Target, a HicA family toxin of a type II toxin-antitoxin system from the PVC group of bacteria: MVRRQAIFQTSLSRQREQKRPSTKGRQVLAALLRIGWTIKRQVGSHQLLEKAGWSDFVFAFHDREEIGPKMLSRIAKKTGLRPEDL

Starting binder, an antibody Fv with heavy chain (HC) and light chain (LC): VH: QVQLVQSGAEVKKPGSSVKVSCKASGGNLDNSLISWVRQAPGQGLEWMGGIIFQLGRTNYAQKFQGRVTITADESTSTAYMELSSLRSEDTAVYYCARLDFAQPDPSGSFITGLDIWGQGTTVTVSS VL: QSALTQPASVSASPGQSITISCTGTSSDVGNLKYVSWYQQHPGKAPKLLIFDVSKRPSGVSHRFSGSKSGNTASLTISGLQAEDEADYYCASFDSGDNIVFGTGTKVTVL

Predicted starting complex, target first:
């Protein structure tokens, strides 16, 4: 049986590769907002996001920036973002 | 009262590498950008790069791209800067400094500057 | 390389006011995003004086003020005192959100 702890990173990477070559910062930010994160503060391309029950999260990506699978996995661990939310 | 405490002075030979640490005490770096800034003797401040502590996401000044590596260890609240292929012109004081995205000024403004600096680490590169 | 350009030195007598300019010399820094100013005494780490062009952190004297017009930011020190003798640096974010420091200004109190 495949280990559950690796499933999210692998699934997120495959979803990105199958639908699009990469995921842009504005798309990831929009997904975070849809799953209940809100912008607490913003400086340029850097946003401090908040959500009840979660520690604050610094989203530091430009809108057009391509975000790769390793970084998406790290974002997911900090925010609860799932592949299906993108 | 977060303080940034850096590792001690280093004397290095040309061609070697140096790794400087920067540890937070009295708080954490969860919502921080940690920048590395150097200052050669009699010279100005030079930004080398930075790291978004929580993400491990780095940016580097073009001058140092390929020679500098900045990392973070969340479990110890410590950032690191490693500079490789050292030359005599790399002789400088190396500072770490914090920008904290979560710490507003009492006026309600978001602080957009480097508000806490380490004490500096002198690196001397000589034959 | 493109930098934020400052005068090399400025001097004045105690009680006078001085202004230090900081000019963006390229399109990457010419917008002067979130200008900050730092004071550095010899042998010491820099200290944040001004952030976001004109705002003072707690504990910084009202004698320090900042402004911006076009591609030039300015730090004004009013009522100059002996302890103001130091090096001063501006900084800004460039178009890639990297930090760029100005060339530095030595202030001498006569």
């Amino acid at each position: 049986m495949v280990r559950r702890q690796a499933i999210f990173q692998t699934s997120l990477s495959r979803q990105r590769e199958q639908k699009r070559p990469s995921t842009k910062g504005r798309q990831v930010l929009a997904a975070l907002l849809r799953i209940g994160w809100t912008i607490k503060r913003q400086v340029g391309s850097h946003q401090l996001l908040e959500k009840a029950g979660w520690s604050d999260f610094v989203f530091a990506f430009h809108d057009r920036e391509e975000i790769g699978p390793k970084m998406l996995s790290r974002i997911a661990k900090k925010t609860g973002l799932r592949p299906e939310d993108l | 009262q977060v303080q940034l405490v850096q590792s001690g002075a280093e004397v290095k030979k040309p061609g070697s590498s140096v790794k400087v640490s920067c540890k937070a005490s009295g708080g954490n770096l969860d919502n921080s950008l940690i920048s590395w800034v150097r200052q050669a003797p009699g010279q100005g401040l030079e930004w080398m790069g930075g790291i978004i502590f929580q993400l491990g996401r780095t940016n580097y000044a073009q001058k140092f791209q390929g020679r500098v590596t900045i990392t973070a260890d969340e479990s110890t609240s410590t950032a690191y800067m490693e500079l490789s292929s050292l030359r005599s012109e790399d002789t400088a004081v190396y500072y770490c400094a914090r920008l904290d995205f979560a710490q507003p000024d009492p006026s309600g403004s978001f602080i957009t500057g480097l508000d806490i600096w380490g004490q500096g680490t002198t690196v001397t590169v000589s034959s | 390389q493109s930098a934020l350009t400052q005068p090399a030195s400025v001097s004045a007598s105690p009680g006078q006011s001085i202004t230090i300019s900081c000019t963006g010399t390229s399109s990457d820094v010419g917008n002067l995003k979130y200008v900050s100013w730092y004071q550095q005494h010899p042998g010491k780490a820099p200290k944040l004086l001004i952030f976001d062009v004109s705002k003072r952190p707690s504990g910084v004297s009202h004698r320090f003020s900042g402004s911006k017009s076009g591609n030039t930011a300015s730090l004004t020190i009013s009522g100059l005192q002996a302890e103001d003798e130091a090096d001063y640096y501006c900084a800004s974010f460039d178009s890639g959100d990297n930090i760029v420091f100005g060339t530095g200004t030595k202030v001498t109190v006569l």

Binder residues are numbered sequentially along each chain. Nothing here was measured: the structures and the effects on binding alike are output from a structure prediction model.

The site on the toxin is mixed. Its greasy part is formed by Val43, Phe57, Val58, Ala60, Phe61 and Met71. Around it lie basic residues (Arg41, Arg74, Lys78), one acidic residue (Glu65), and a polar patch of Ser45, His46 and His62.

In the starting model, the HC does most of the work. In CDR-H2, Ile52 and Leu55 cover the greasy part, Gln54 hydrogen-bonds to the backbone of the target's Asp56, and Arg57 forms a salt bridge with Glu65. In CDR-H3, Phe101 lies against His46 and Val58, and Phe110 against Arg41 and Val43. From the LC, Tyr34 and Phe93 reach Val43, and Asp97 reaches the polar patch. This binder is the first template, and each design below is compared with the template of the moment.

### LC D97S

The first design carries one mutation, D97S, in CDR-L3. Asp97 hydrogen-bonds to the target's Ser45 and His62 and rests against His46.

The D97S variant's predicted affinity for the target increases, and Ser97 joins the template. It hydrogen-bonds to His46 and gives up Ser45 and His62, while HC Arg57 loses its packing on Ala60. The contacts therefore don't account for the gain. One possibility is that a small neutral side chain costs less to bury here than a charged one.

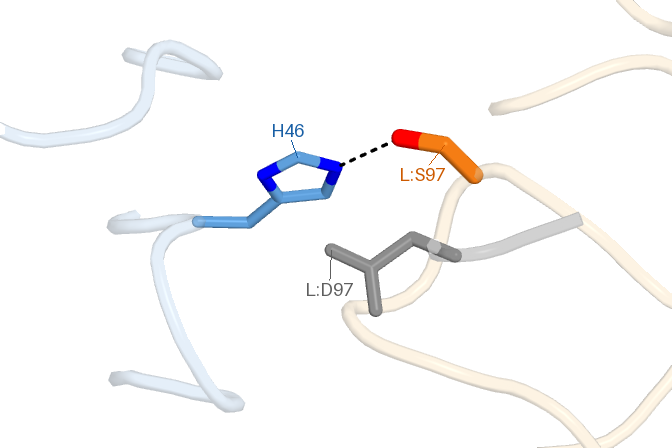
LC D97S near the target's His46, with the old binder laid onto the new pose: old side chain in gray, new one in orange, target residue in blue. Throughout, dashed lines are the polar contacts of just the one model drawn; only those that persist from model to model count as bonds in the text.

### HC F101V

The next mutation is F101V in CDR-H3. Phe101 sits against the target's His46 and Val58.

When introduced into this binder, F101V is predicted to impair binding to the target severely, so Phe101 stays. Val101 still touches Val58 but no longer reaches His46. Nearby, HC Leu33 picks up His46 and Ala102 picks up Leu48, apparently without making up the loss. The likely reason is size: Val lacks the broad aromatic face of Phe.

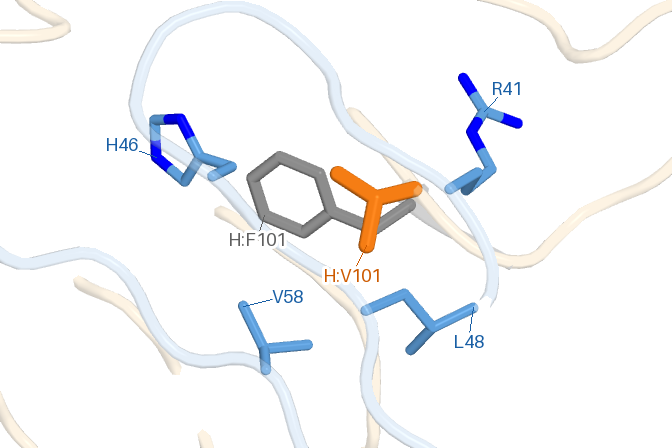
HC F101V, with the target's Arg41, His46, Leu48 and Val58.

### HC Q54F/A102Q

This design pairs Q54F in CDR-H2 with A102Q in CDR-H3. The side chain of Gln54 hydrogen-bonds to the backbone of the target's Asp56 and Val58 and lies on Phe57. Ala102 makes only marginal contact with Arg41 and Leu48.

If Q54F/A102Q is introduced, the predicted verdict for binding will be a large impairment, and the template is unchanged. Phe54 covers Phe57 and Lys78, and its backbone hydrogen-bonds to Arg74, while Gln102 settles on Asp56. HC Asn31 now hydrogen-bonds to the backbone of Asp56 and Val58. A plausible factor is that Phe has no polar side-chain group to replace the bonds Gln54 made, though the pair leaves each mutation's share open.

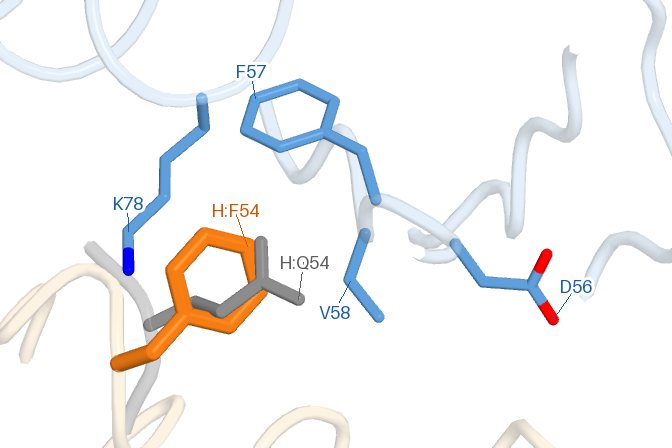
HC Q54F, with the target's Asp56, Phe57, Val58 and Lys78.

### HC R57S/F110D

Here R57S in CDR-H2 is combined with F110D in CDR-H3. Arg57 forms a salt bridge with the target's Glu65, hydrogen-bonds to the backbone of Ala60 and packs on Phe61. Phe110 covers Arg41, Gln42 and Val43.

If R57S/F110D is applied to the binder, binding is predicted to go down, and neither mutation is kept. Ser57 has no lasting contact with the target, Asp110 keeps only Val43, and LC Tyr34 loses Val43 as well. Ser is too short and has no charge to offer Glu65, which probably contributes, but the effect can't be divided between the two positions.

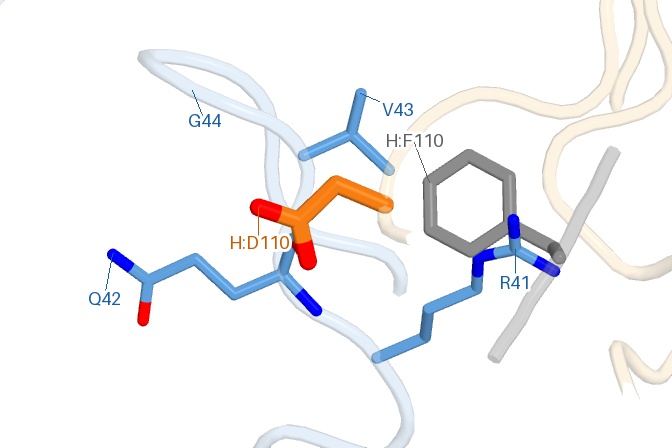
HC F110D, with the old binder laid onto the new pose and the target's Arg41, Gln42, Val43 and Gly44.

### HC T112D with LC S97T

This design joins T112D in CDR-H3 to S97T in CDR-L3. Thr112 packs on the target's Val43, and Ser97 hydrogen-bonds to His46.

Consider T112D/S97T, which tends to worsen binding in the prediction; the template stands. Asp112 gains a salt bridge with Arg41 and keeps Val43, and HC Ala102 moves onto Leu48. Thr97 packs on His46 without the hydrogen bond. That lost bond may matter more than the new charge pair, but the two changes were never separated.

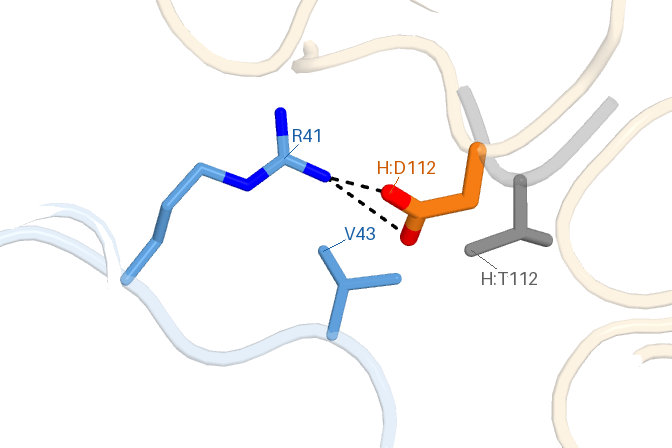
HC T112D, with the target's Arg41 and Val43.

### HC R57Y/F101I

Two positions already seen return together, as R57Y and F101I. In the template, Arg57 still pairs with the target's Glu65, and Phe101 still packs on His46 and Val58.

The R57Y/F101I variant's predicted affinity for the target decreases sharply, so both original residues remain. Tyr57 hydrogen-bonds to Glu65 and packs on Phe61, Glu65 and Met71. Ile101 touches Val43, Leu48 and Val58, and its backbone hydrogen-bonds to Arg41. LC Ser97 trades His46 for Ser45. Ile101, like Val101, is aliphatic and misses His46, so the missing ring is a reasonable suspect, with the lost positive charge at 57 a possible second.

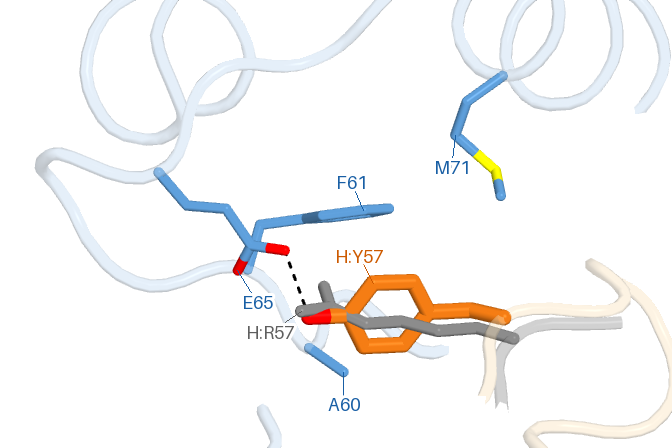
HC R57Y, with the target's Ala60, Phe61, Glu65 and Met71.

### HC G56S/A102L

G56S in CDR-H2 is paired with A102L in CDR-H3. Gly56 only grazes the target's Arg74, and Ala102 has slight contact with Arg41 and Leu48.

When introduced into this binder, G56S/A102L is predicted to impair binding to the target by a wide margin, and it is dropped. Ser56 still only grazes Arg74, while Leu102 packs on Leu48. An added greasy contact doesn't explain a large loss. Crowding by the bulkier Leu is possible, but the contacts don't show it.

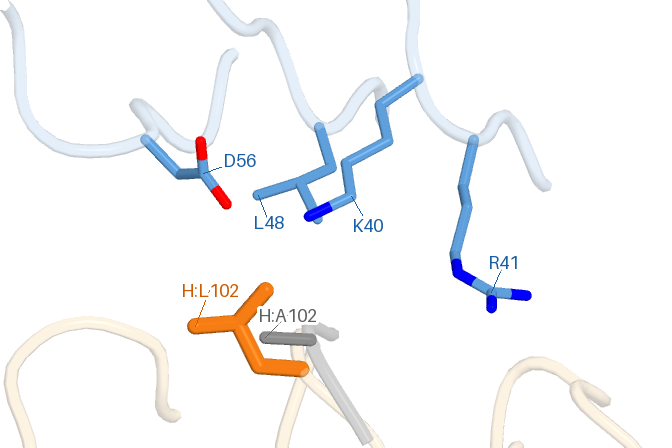
HC A102L, with the target's Lys40, Arg41, Leu48 and Asp56.

### HC N31I/Q54V

N31I in CDR-H1 comes with Q54V in CDR-H2. Asn31 packs on the target's Leu48 and Val58. Gln54 holds the backbone of Asp56 and Val58 and lies on Phe57.

If N31I/Q54V is introduced, the predicted verdict for binding will be a large impairment, and the template keeps Asn31 and Gln54. Ile31 sits on Asp56 and Val58, and Val54 touches only Lys78. As with Phe54, the side-chain hydrogen bonds of Gln54 are gone, which Val cannot replace. That is the likelier reason, though N31I may share in it.

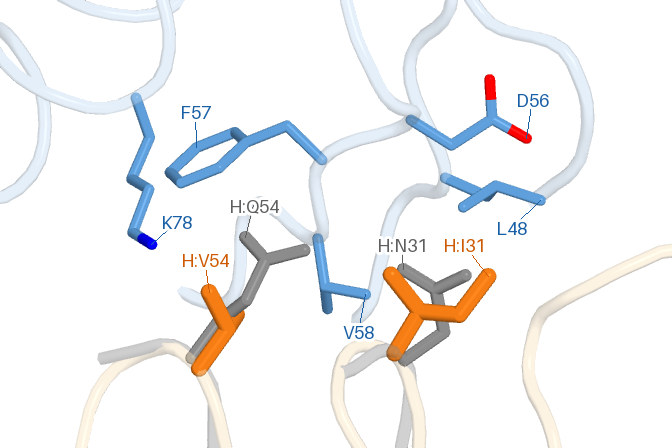
HC Q54V and N31I, with the target's Leu48, Asp56, Phe57, Val58 and Lys78.

### HC R57K

This design changes only position 57, from Arg to Lys. Arg57 bonds to the backbone of the target's Ala60, packs on Phe61 and forms the salt bridge with Glu65.

If R57K is applied to the binder, binding is predicted to go up, and Lys57 enters the template. It repeats all the contacts of Arg57, so they don't explain the gain. They do show that the positive charge facing Glu65 is preserved.

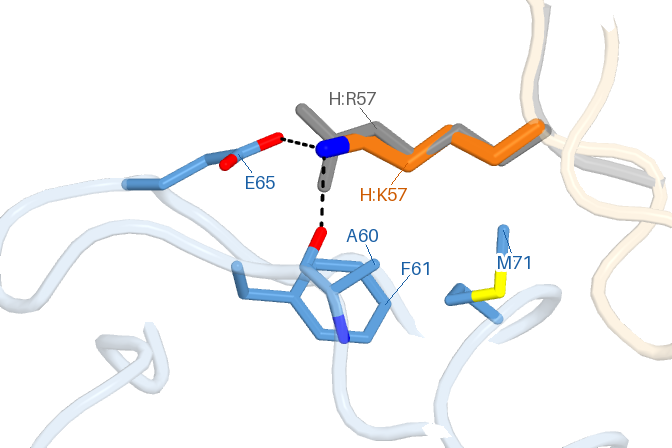
HC R57K, with the target's Ala60, Phe61, Glu65 and Met71.

### HC G56E/L99F

G56E in CDR-H2 is joined by L99F in CDR-H3. Gly56 lies beside the target's Arg74 with almost no contact, and Leu99 has no lasting contact at all.

Consider G56E/L99F, which tends to improve binding in the prediction; both mutations are carried forward. Glu56 packs on Arg74 and forms a salt bridge with it, while Phe99 only skims Arg41 and Val43. HC Leu55 gains Ala60, whereas Asn31 loses Val58 and Thr112 loses Val43. The new pairing of opposite charges is the most visible candidate for the gain, but Phe99 may also contribute.

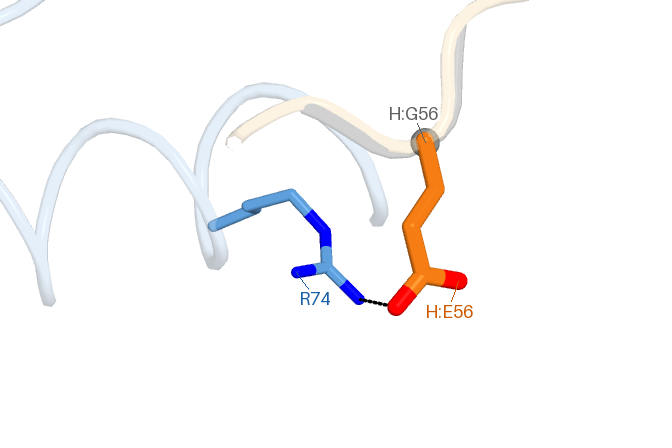
HC G56E, with the target's Arg74.

### HC K57R

Position 57 is now tested in reverse, with K57R placed in the template that carries Glu56 and Phe99. Lys57 bonds to the backbone of the target's Ala60, packs on Phe61 and pairs with Glu65.

The K57R variant's predicted affinity for the target decreases, so Lys57 stays. Arg57 makes the same contacts once more. The preference for Lys thus appears in both directions and in two backgrounds, yet the contacts give no reason for it.

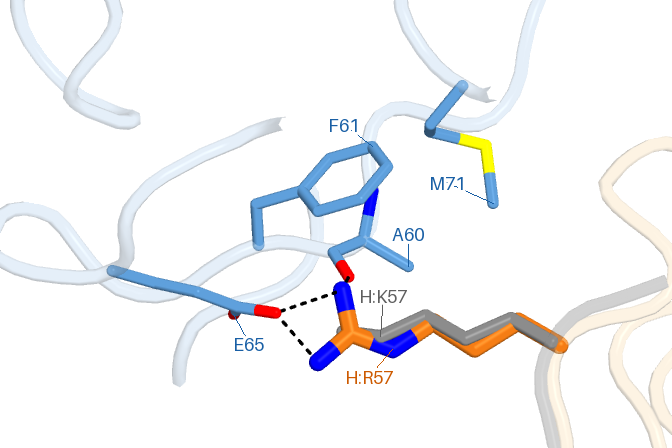
HC K57R, with the target's Ala60, Phe61, Glu65 and Met71.

### HC A102G/P104K

Two CDR-H3 mutations come together, A102G and P104K. Ala102 brushes the target's Arg41 and Leu48, and Pro104 touches nothing steadily.

When introduced into this binder, A102G/P104K is predicted to improve binding to the target, and both mutations join the template. Gly102 brushes the same two residues, and Lys104 makes no lasting contact. The changes appear elsewhere: HC Gln54 now also packs on Val58, and Phe99 packs on Arg41. An indirect effect through the shape of the loop is possible, since Gly is more flexible than Ala, but the contacts can't confirm it.

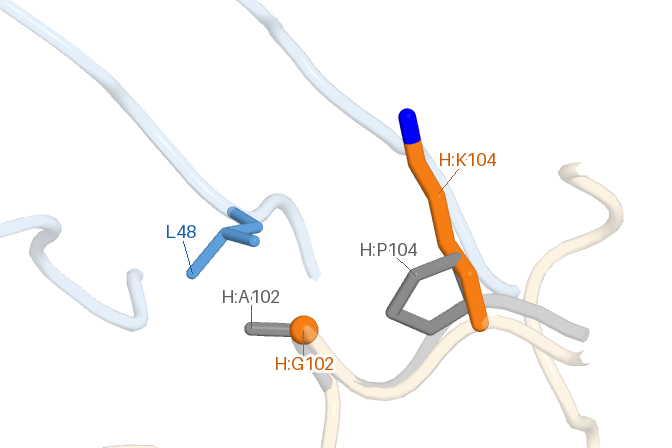
HC A102G and P104K, with the target's Leu48.

### HC L55F/F101Y

L55F in CDR-H2 is paired with F101Y in CDR-H3. Leu55 fills a greasy area between the target's Phe57, Ala60, Phe61 and Met71. Phe101 packs on His46, Leu48 and Val58, and its backbone hydrogen-bonds to Arg41.

If L55F/F101Y is introduced, the predicted verdict for binding will be impairment, and the template is kept. Phe55 trades Ala60 for Val58 and Arg74, and its backbone hydrogen-bonds to Arg74. Tyr101 keeps the contacts of Phe101 and adds a hydrogen bond to His46. However, LC Ser97 loses its own bond to His46, and Glu56 no longer packs on Arg74. These losses nearby may outweigh the gains, but the contacts don't settle it.

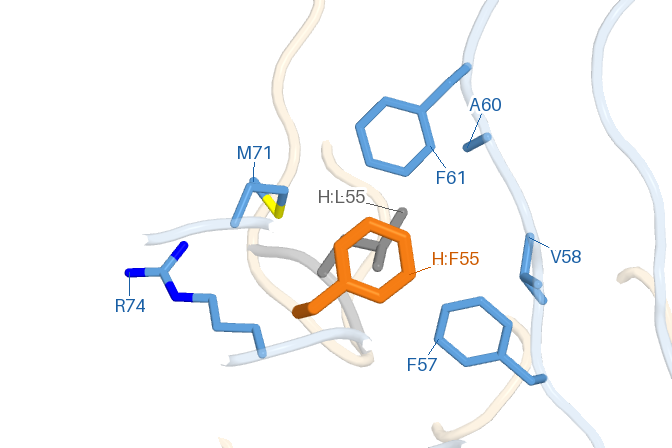
HC L55F, with the target's Phe57, Val58, Ala60, Phe61, Met71 and Arg74.

### HC F110W with LC S95Q

F110W in CDR-H3 is combined with S95Q in CDR-L3. Phe110 packs on the target's Lys40 and Arg41. Ser95 has only fleeting contact with the loop around Gly44 and Ser45 and with His62.

If F110W/S95Q is applied to the binder, binding is predicted to stay flat, and the template is left as it was. Trp110 covers the same two basic residues. Gln95 hydrogen-bonds to Ser45 and His62 and packs on His62, with no visible benefit. Holding a longer, flexible side chain in place may cancel what the new bonds provide.

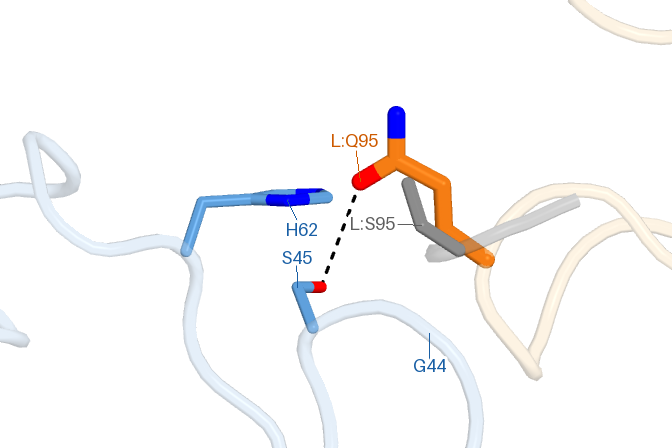
LC S95Q, with the target's Gly44, Ser45 and His62.

### HC F110Y with LC Y34R

F110Y is tried alongside Y34R in CDR-L1. Phe110 packs on the target's Lys40 and Arg41. Tyr34 packs on Val43 and Gly44 and hydrogen-bonds to the backbone of Gly44.

Consider F110Y/Y34R, which tends to leave binding alone in the prediction; neither mutation is adopted. Tyr110 keeps Arg41 but not Lys40, and Arg34 is left with only passing contact with Val43 and Gly44. Position 110 remains aromatic, which may help to hold binding steady. The contacts of Tyr34 seem to count for little, unless Tyr110 is compensating.

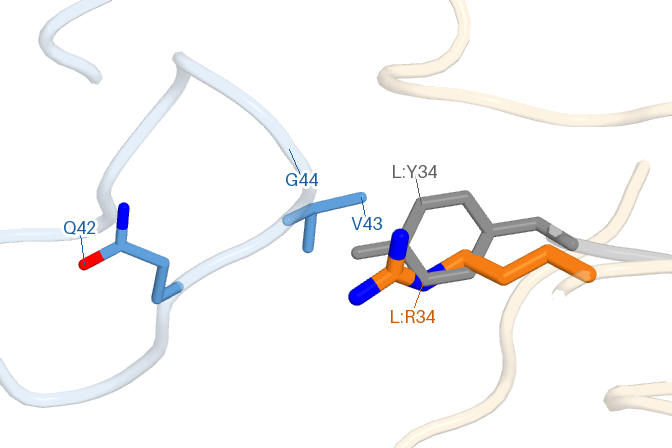
LC Y34R, with the target's Gln42, Val43 and Gly44.

### HC F101N/T112Q

F101N and T112Q both fall in CDR-H3. Phe101 spans the target's His46, Leu48 and Val58, and Thr112 hydrogen-bonds to Arg41.

The F101N/T112Q variant's predicted affinity for the target decreases greatly, so the template is unchanged. Asn101 keeps Val58 and the backbone bond to Arg41 but loses His46 and Leu48. Gln112 packs on Val43 in place of its bond to Arg41. HC Ile52 loses Val58, Leu55 loses Ala60, and LC Ser97 loses His46. Small, polar Asn is a poor stand-in for an aromatic ring on this surface, though T112Q may add to the damage.

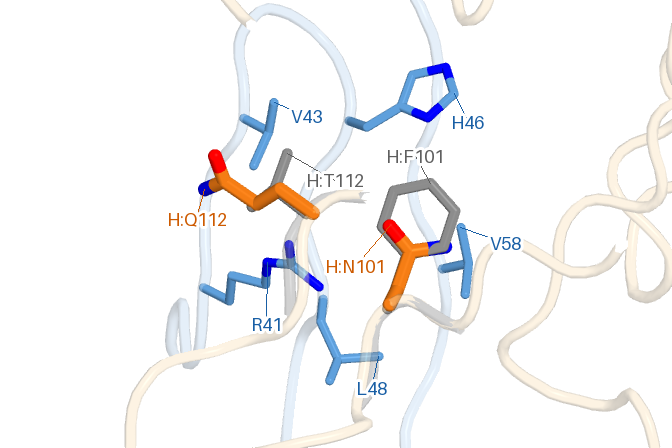
HC F101N and T112Q, with the target's Arg41, Val43, His46, Leu48 and Val58.

### HC K57Y

K57Y is now tested alone. Lys57 bonds to the backbone of the target's Ala60, packs on Phe61 and forms the salt bridge with Glu65.

When introduced into this binder, K57Y is predicted to impair binding to the target, and Lys57 is retained. Tyr57 packs on Phe61, Glu65 and Met71 and hydrogen-bonds to Glu65, but the bond to Ala60 is gone. Leu55 also loses Ala60, Gln54 its packing on Val58, and Phe101 its packing on Leu48. A neutral hydroxyl is probably a weaker partner for Glu65 than a positive charge.

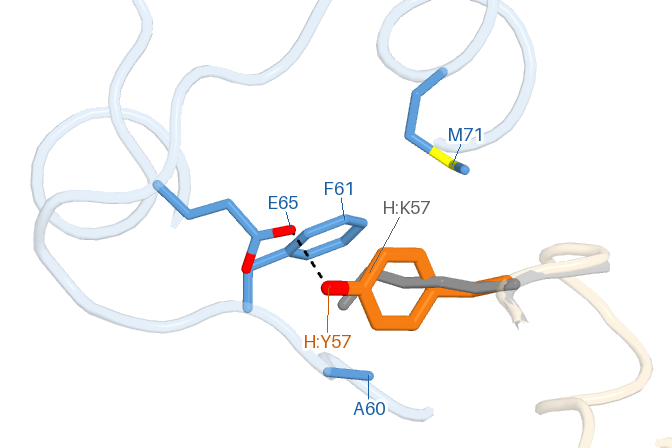
HC K57Y, with the target's Ala60, Phe61, Glu65 and Met71.

### What this target wants from a binder

The best design overall is the template that emerged from A102G/P104K. It differs from the starting binder by LC D97S and HC G56E, R57K, L99F, A102G and P104K, and its predicted binding is far better than the starting binder's.

Final binder: VH: QVQLVQSGAEVKKPGSSVKVSCKASGGNLDNSLISWVRQAPGQGLEWMGGIIFQLEKTNYAQKFQGRVTITADESTSTAYMELSSLRSEDTAVYYCARFDFGQKDPSGSFITGLDIWGQGTTVTVSS VL: QSALTQPASVSASPGQSITISCTGTSSDVGNLKYVSWYQQHPGKAPKLLIFDVSKRPSGVSHRFSGSKSGNTASLTISGLQAEDEADYYCASFDSGSNIVFGTGTKVTVL

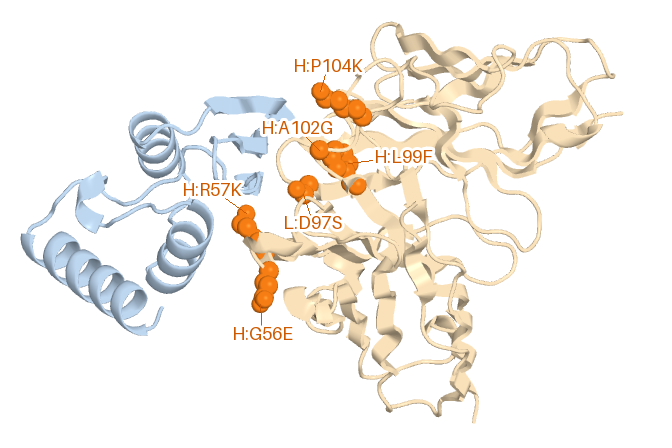
The whole final complex, target in pale blue and binder in pale orange, with the side chains that differ from the start as orange spheres.

The predictions favor a binder that reads this site mainly through CDR-H2 and CDR-H3 of the HC. Position 57 has the clearest rule: a positive charge facing the target's Glu65, with Lys preferred to Arg and to Tyr in single changes. Ser also fared worse, though in a pair.

Position 101 calls for Phe over the surface of His46, Leu48 and Val58. Val alone is costly, Ile and Asn fail badly in pairs, and even Tyr offers no gain in its pair.

At position 54, the predictions favor Gln, whose side chain bonds to the backbone of Asp56 and Val58. Phe and Val both lose those bonds, and both came in poor pairs. Leu55 suits the greasy area beside it, and its one replacement, Phe, also came in a poorer pair.

Acidic Glu at 56 is well placed to meet Arg74, although its benefit arrived together with Phe99. Position 110 seems to accept Phe, Trp or Tyr, while Asp came in a weaker pair. Position 102 looks best kept small: Gln and Leu appear in poor pairs and Gly in a good one. On the LC, Ser97 is preferred to Asp, and Thr gave no sign of helping.

What to avoid, then, is losing the positive charge at 57, shrinking the ring at 101, or giving up the polar side chain at 54 for a greasy one. Added contacts are also a poor guide by themselves, since several designs gained them and were still predicted to bind less well.